Learning from a designed minibinder against a phage DUF559 domain-containing protein

The target is a DUF559 domain-containing protein from an uncultured Caudovirales phage.

Target sequence: MKHDYSAAVRLACRALQIPEPTAEYVFALPRKFRADFCWIPQQIILEIEGGTWIQGRHSRGESDHEKYNLAASLGYRVFRTTPQKVGNLALYHLIKGLL

Starting binder design: MREILEYLIESVESVIETLDDPDRKDDDDDDDGDDIYMVMRIILQILSYVLKELTEEAAKSGKGDDEERRLIRRLRSLIERLFEKLSQR

Co-folded model of the target and the binder:
């Protein structure tokens, strides 16, 4: 199930006066891996995850692990959050310090 | 602070206007409809945290800027309206 959190992320960014990221950014072509959000110049990825520790959902988690490993090898810094925590401003304060 | 408050107020007014738009309430209540209300709750959460931070910052400064206090009250009222609209679903 895919939820569009773009409005929430953009609002948090505007409230803290940080650049809005590119949504649904495709990296590592032709592999077609897609980051939920990316600050492209800084190579910062924000992923909103449904929780990788849930039993019976490891096959999706395995695909995500391949994506994370590739992003790391390409120099990206990957931040992970959940739908329940995507509104926590501490995350955006942390990212603001890296921009 | 005033620029941020005005921006947030405009954002909430836009969200409320979107929820009140009869064209937007057409047969788009599939998963996309659920996604909209879930995202709007997250937006409400963000707004509540931001309002709390700005209120505490204004109180700590001790400046007593009347316009900032007015904007904070307006934002709180709009957030309450948004919460009520989301609770009606």
């Amino acid at each position: 199930m895919k939820h569009d959190y773009s409005a929430a992320v953009r609002l948090a960014c505007r409230a803290l006066q940080i650049p809005e990221p590119t949504a649904e950014y495709v990296f590592a072509l032709p592999r077609k891996f897609r980051a939920d959000f990316c600050w492209i110049p800084q190579q910062i990825i924000l992923e909103i995850e449904g929780g990788t520790w849930i039993q019976g959902r490891h096959s999706r988690g395995e695909s995500d692990h391949e994506k994370y490993n590739l992003a790391a090898s390409l120099g990206y810094r990957v931040f992970r959050t959940t739908p329940q925590k995507v509104g926590n401003l501490a995350l955006y304060h942390l990212i603001k310090g890296l921009l | 602070m005033r620029e941020i408050l005005e921006y947030l107020i405009e954002s909430v007014e836009s969200v409320i206007e979107t929820l009140d738009d009869p064209d937007r309430k057409d047969d788009d209540d599939d998963d996309d409809g659920d996604d909209i209300y879930m995202v709007m709750r997250i937006i409400l959460q963000i707004l509540s945290y931001v309002l709390k931070e700005l209120t505490e910052e204004a109180a700590k400064s001790g400046k007593g800027d009347d316009e900032e206090r007015r904007l904070i009250r307006r934002l709180r009222s709009l957030i309450e309206r948004l919460f009520e609209k989301l609770s009606q679903r």

Every structure described here, and every verdict on whether a substitution helped, hurt or left binding unchanged, came from computation and not from an experiment.

The first step took the starting design as the template and made one substitution, L54K, in the binder's second helix. It ranked better and became the new template. The starting design had not been given a trustworthy placement on the target, so there was no reliable "before" for Leu54. Afterwards, the binder's Lys54 made only a slight contact with the target's Ala15. That contact is too small to explain the gain, and the reason stayed open.

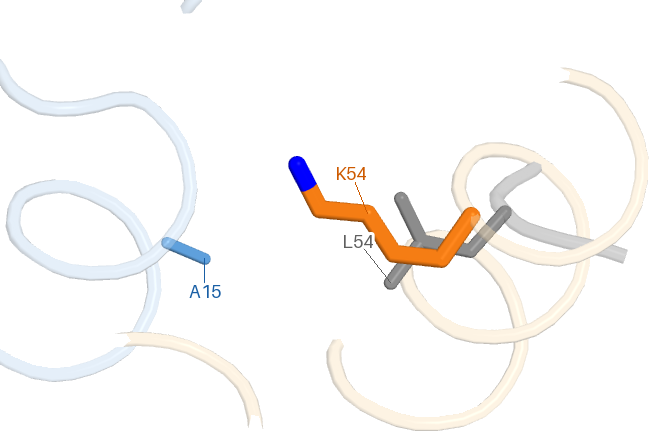
Close-up of L54K, with the old side chain in gray, the new one in orange and the target's Ala15 in blue. Throughout, dashed lines are the polar contacts of just the one model drawn; only those that persist from model to model count as bonds in the text.

Next came Y49Q, also in the binder's second helix. This substitution ranked far better than the template and was carried forward. The binder's Tyr49 had rested against the target's Asn88 and Leu89. Gln49 kept both contacts, and its side chain added hydrogen bonds to the target's backbone at Gly87 and Leu89. A likely reason is that this loop offers exposed polar backbone, which an amide side chain can satisfy while still filling some space.

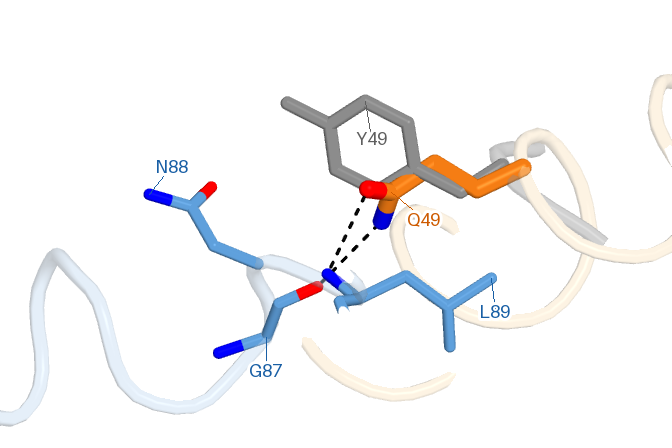
Close-up of Y49Q with the target's Gly87, Asn88 and Leu89.

The following step tried E3Q, near the start of the binder's first helix. It ranked about the same, so the template was kept. Neither Glu3 nor Gln3 held a steady contact with the target. Removing a negative charge there probably mattered little because the side chain sat away from the interface.

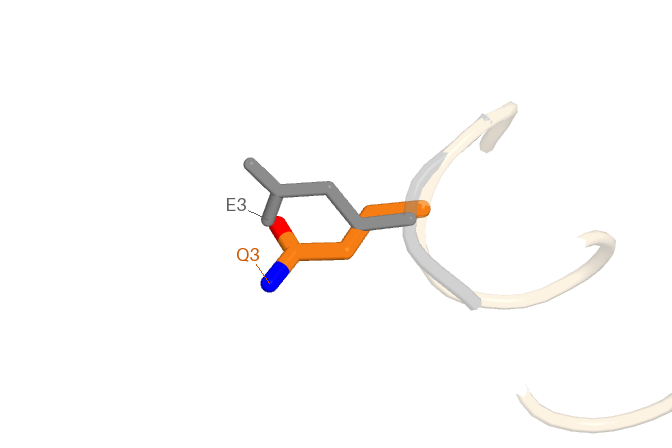
Close-up of E3Q, where no target residue is close enough to be drawn.

E53M returned to the second helix, one turn after Gln49. It ranked worse, and the template did not change. The binder's Glu53 had been hydrogen-bonded to the target's His93 and had lain against Leu89. Met53 kept only a faint contact with His93, and the neighboring Val50 of the binder also lost its contact with Leu89. The likely cost was the loss of a polar, charged partner for the histidine, which methionine cannot replace.

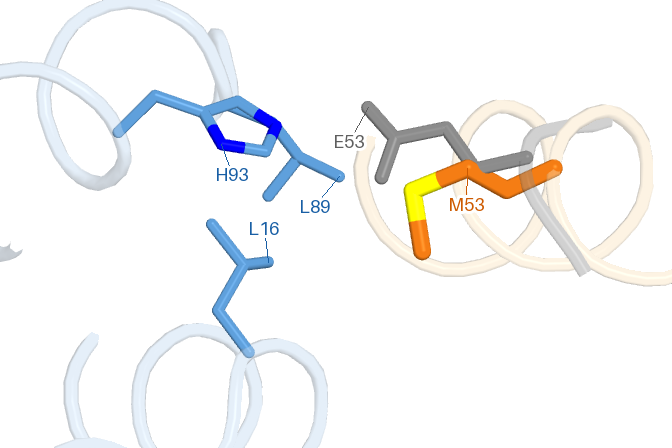
Close-up of E53M with the target's Leu16, Leu89 and His93.

In the next step the substitution was D35Q, early in the second helix. The result ranked about the same as the template, which stayed in place. The binder's Asp35 had both touched the target's His3 and hydrogen-bonded to it; Gln35 kept the contact but not the bond. Since the ranking hardly moved, that single bond probably contributed little to the predicted binding.

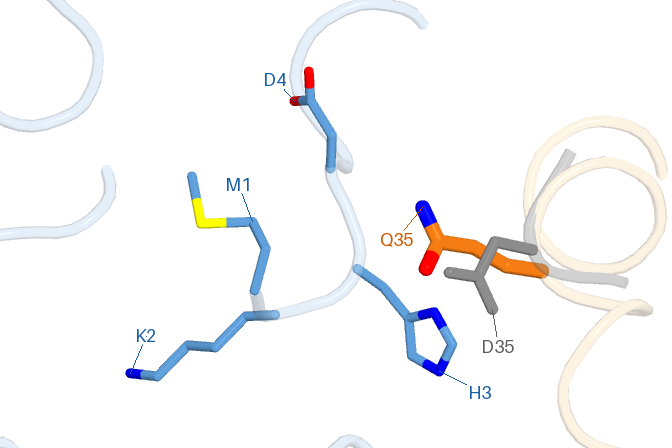
Close-up of D35Q with the target's Met1, Lys2, His3 and Asp4.

M38L, one turn further along the same helix, also ranked about the same and was not carried forward. Met38 of the binder had lain against the target's His3 and Pro83. Leu38 touched Pro83 and Tyr5 only lightly, while the binder's Leu8 gained a contact with the target's Leu11. Both side chains are greasy and similar in size, which may be why the exchange was tolerated.

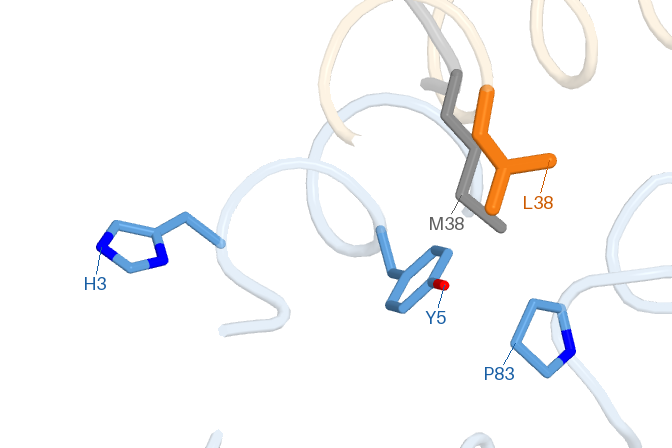
Close-up of M38L with the target's His3, Tyr5 and Pro83.

Four substitutions then went in together, all in the second helix: D35S, V39N, Q45S and Q49F. The combination ranked far worse, and the template was retained. Before the change, the binder's Asp35 had bonded to the target's His3, Val39 had grazed Asp4, Gln45 had lain against Gly87, and Gln49 had held the backbone of Gly87 and Leu89. Afterwards no trustworthy placement remained, so there were no new contacts to read. Q49F removed the side chain that made the backbone hydrogen bonds, which phenylalanine cannot form, but the step does not show which substitution did the damage.

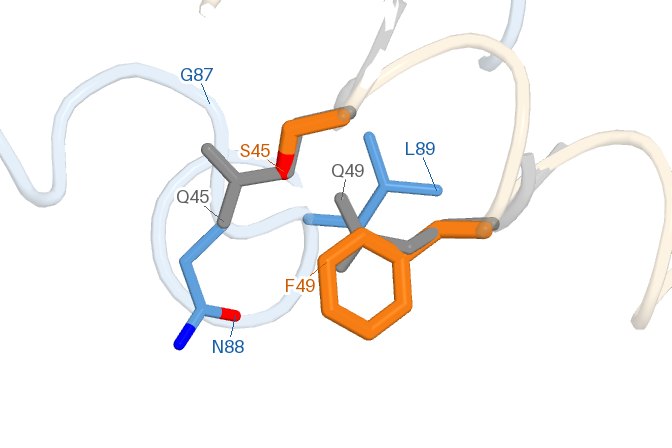
Close-up of Q49F and Q45S with the target's Gly87, Asn88 and Leu89.

The next step moved to the loop just before the second helix, with D31I. It ranked about the same, leaving the template as it was. Neither Asp31 nor Ile31 held a steady contact with the target. Elsewhere, the binder's Ile4 gained a contact with the target's Ala15, and its Leu8 gained one with Leu11, yet these brought no clear benefit. Position 31 probably lay too far from the target for its side chain to matter much.

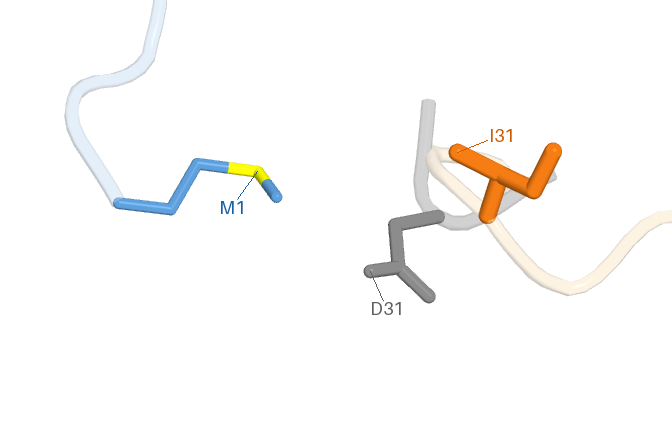
Close-up of D31I with the target's Met1.

D31R tested the same loop position with a positive charge. This too ranked about the same, and the template stood. Arg31, like Asp31, made no steady contact. Swapping one charge for its opposite without effect fits the idea that this side chain mostly faced water.

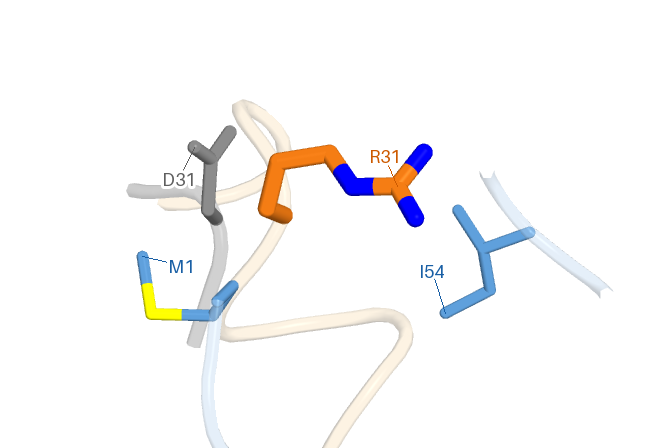
Close-up of D31R with the target's Met1 and Ile54.

I42M came next, in the middle of the second helix. It ranked worse than the template and was dropped. The binder's Ile42 had packed against the target's Tyr5, Ala8 and Val86. Met42 kept Tyr5 and Val86 and reached Pro83, but lost Ala8. Two binder neighbors lost contacts as well: Met38 with Pro83, and Ile43 with Ala8. Methionine is longer and more flexible than isoleucine, so it probably fitted this crowded spot less neatly.

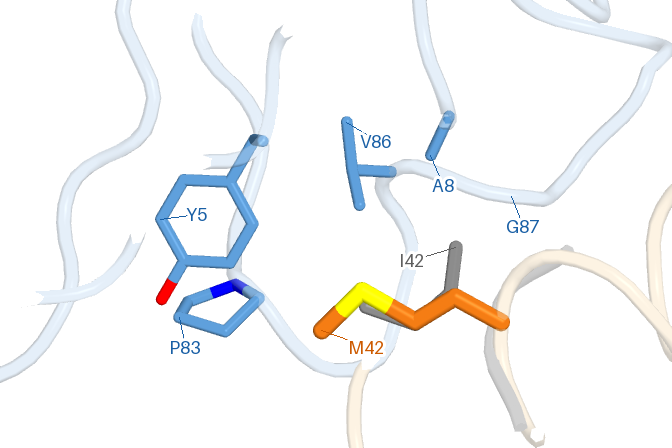
Close-up of I42M with the target's Tyr5, Ala8, Pro83, Val86 and Gly87.

At the start of the first helix, R2E reversed a charge. The design ranked about the same, and the template was unchanged. Neither Arg2 nor Glu2 made steady contact with the target, so the side chain was probably too remote for its charge to count.

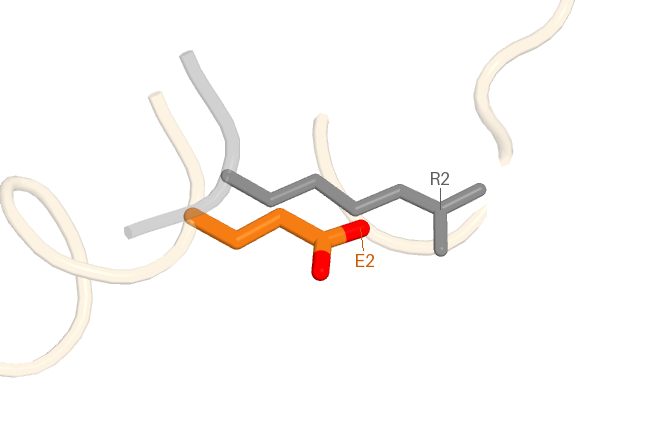
Close-up of R2E, where no target residue is close enough to be drawn.

I43F enlarged a greasy side chain in the second helix. It ranked worse, and the template was kept. The binder's Ile43 had packed against the target's Ala8 and Leu11; Phe43 kept both and added Ala7. The binder's Ile4 and Leu8 also gained contacts, with Ala15 and Leu11, while Met38 lost Pro83. On balance these contacts do not explain the drop, though the bulk of the aromatic ring may have strained the fit.

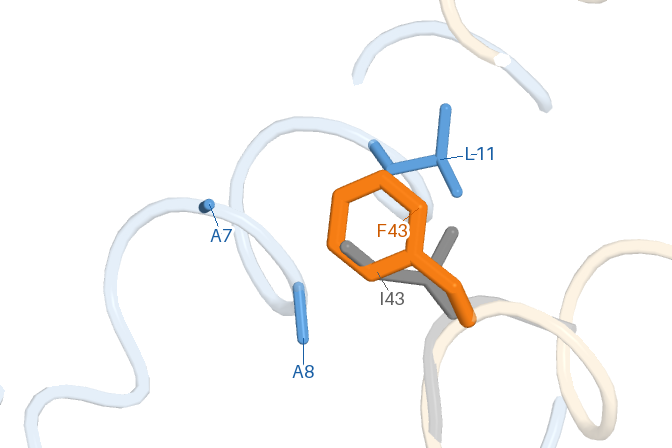
Close-up of I43F with the target's Ala7, Ala8 and Leu11.

Y7M was the next substitution, on the first helix. It ranked about the same, so nothing was carried forward. The binder's Tyr7 had touched the target's Leu11 and Arg14, and Met7 kept only Arg14. The aromatic ring was apparently not essential here, perhaps because methionine is also large and mostly nonpolar.

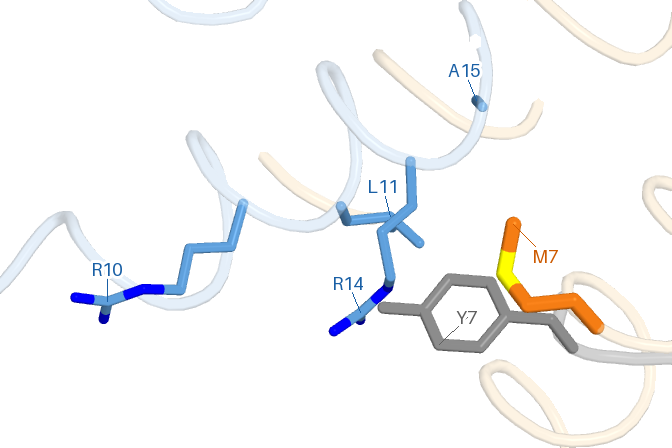
Close-up of Y7M with the target's Arg10, Leu11, Arg14 and Ala15.

With V50K, a charge entered the second helix between Gln49 and Glu53. The variant ranked worse, and the template remained. Val50 of the binder had packed against the target's Ala15 and Leu89. Lys50 kept Ala15 and hydrogen-bonded to its backbone, but lost Leu89; the binder's Met38 also lost Pro83. A charged chain was probably a poor exchange for a greasy one beside Leu89, even with a new hydrogen bond.

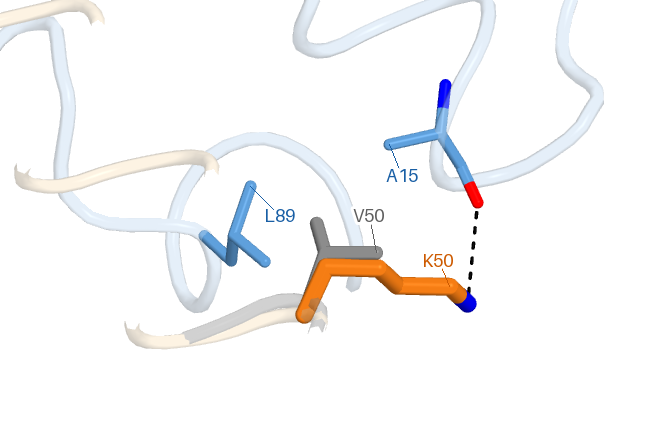
Close-up of V50K with the target's Ala15 and Leu89.

The following step combined E6R in the first helix, K25R in a loop, and M38L and V50A in the second helix. Together they ranked better, and all four entered the new template. Positions 6 and 25 made no steady contact before or after. Leu38 touched the target's His3 and Tyr5 lightly, where Met38 had packed against His3 and Pro83, and Ala50 only grazed Ala15 and Leu89. Meanwhile the binder's Lys54 gained a hydrogen bond to the backbone of Ala15. The smaller alanine may have left room for that lysine, but the step cannot assign credit; M38L alone had made no clear difference.

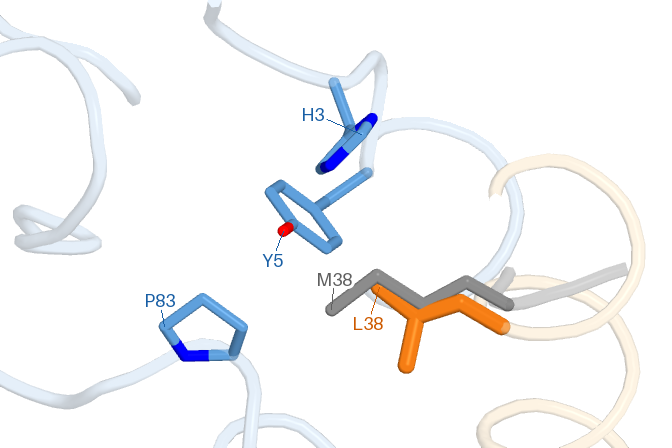
Close-up of M38L with the target's His3, Tyr5 and Pro83.

Another group followed: Y7L in the first helix, D32I in the loop, and D35N and I42V in the second helix. It ranked far worse, and the template was held. In the template, the binder's Tyr7 touched the target's Leu11 and Arg14, Asp32 grazed Met1, Asp35 bonded to His3, and Ile42 packed against Tyr5 and Val86. The altered design had no dependable placement, so its contacts could not be compared, and the culprit could not be singled out.

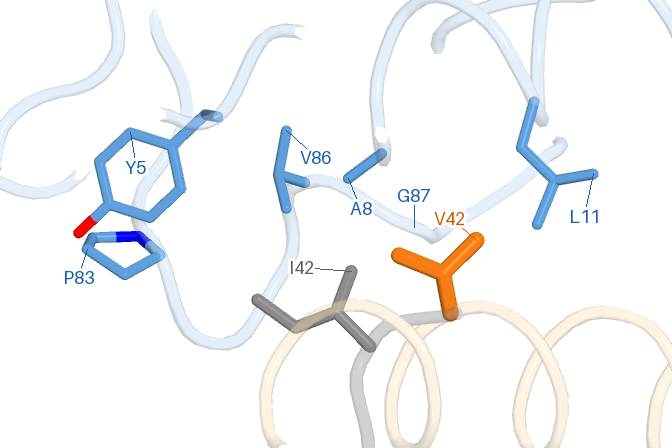
Close-up of I42V with the target's Tyr5, Ala8, Leu11, Pro83, Val86 and Gly87.

V39D then changed a single residue of the second helix. It ranked worse, and the template was not replaced. Val39 of the binder had only grazed the target's Asp4. Asp39 formed a hydrogen bond to His3, but the binder's Ile43 lost its contact with Ala8. Placing a negative charge near the target's own negative Asp4 is a plausible reason for the decline.

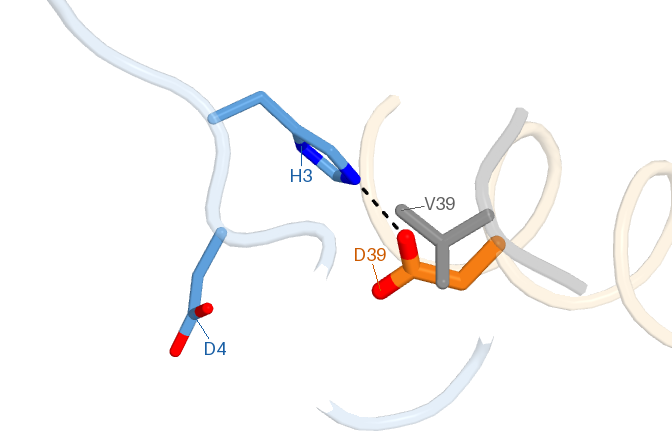
Close-up of V39D with the target's His3 and Asp4.

The best design overall was therefore the one that joined L54K and Y49Q with E6R, K25R, M38L and V50A. It ranked far better than the starting design, and its predicted placement was a confident one.

Final binder design: MREILRYLIESVESVIETLDDPDRRDDDDDDDGDDIYLVMRIILQILSQALKEKTEEAAKSGKGDDEERRLIRRLRSLIERLFEKLSQR

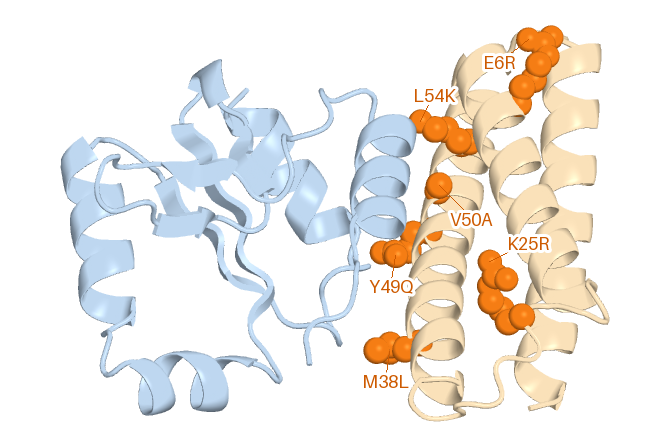
The whole final complex, with the target in pale blue, the binder in pale orange and the side chains that differ from the start as orange spheres.

For this target, the predictions favor a binder whose second helix carries most of the interface. Its center should be greasy and well fitted: isoleucine at 42 and 43, with Ile46 and Leu47 (never varied here), lies against the target's Tyr5, Ala8, Leu11, Ala12 and Val86. Methionine at 42 and phenylalanine at 43 each ranked worse, so extra length or bulk is best avoided there.

Toward the target's Gly87–Leu89 stretch, the need shifts to polar side chains. Glutamine at 49, able to hydrogen-bond to the backbone, was clearly favored over tyrosine, and glutamate at 53 suited His93 better than methionine did. Lysine at 54 was favored over leucine. At 50, lysine was disfavored; alanine was accepted, but only as part of a group. Valine at 39 was favored over aspartate.

Other positions were more forgiving. Asp35 could become glutamine, Met38 leucine, and Tyr7 methionine with little change, and single substitutions at 2, 3 and 31 made no clear difference. The two groups that ranked far worse advise caution about changing several contact residues at once, though neither shows which substitution was to blame.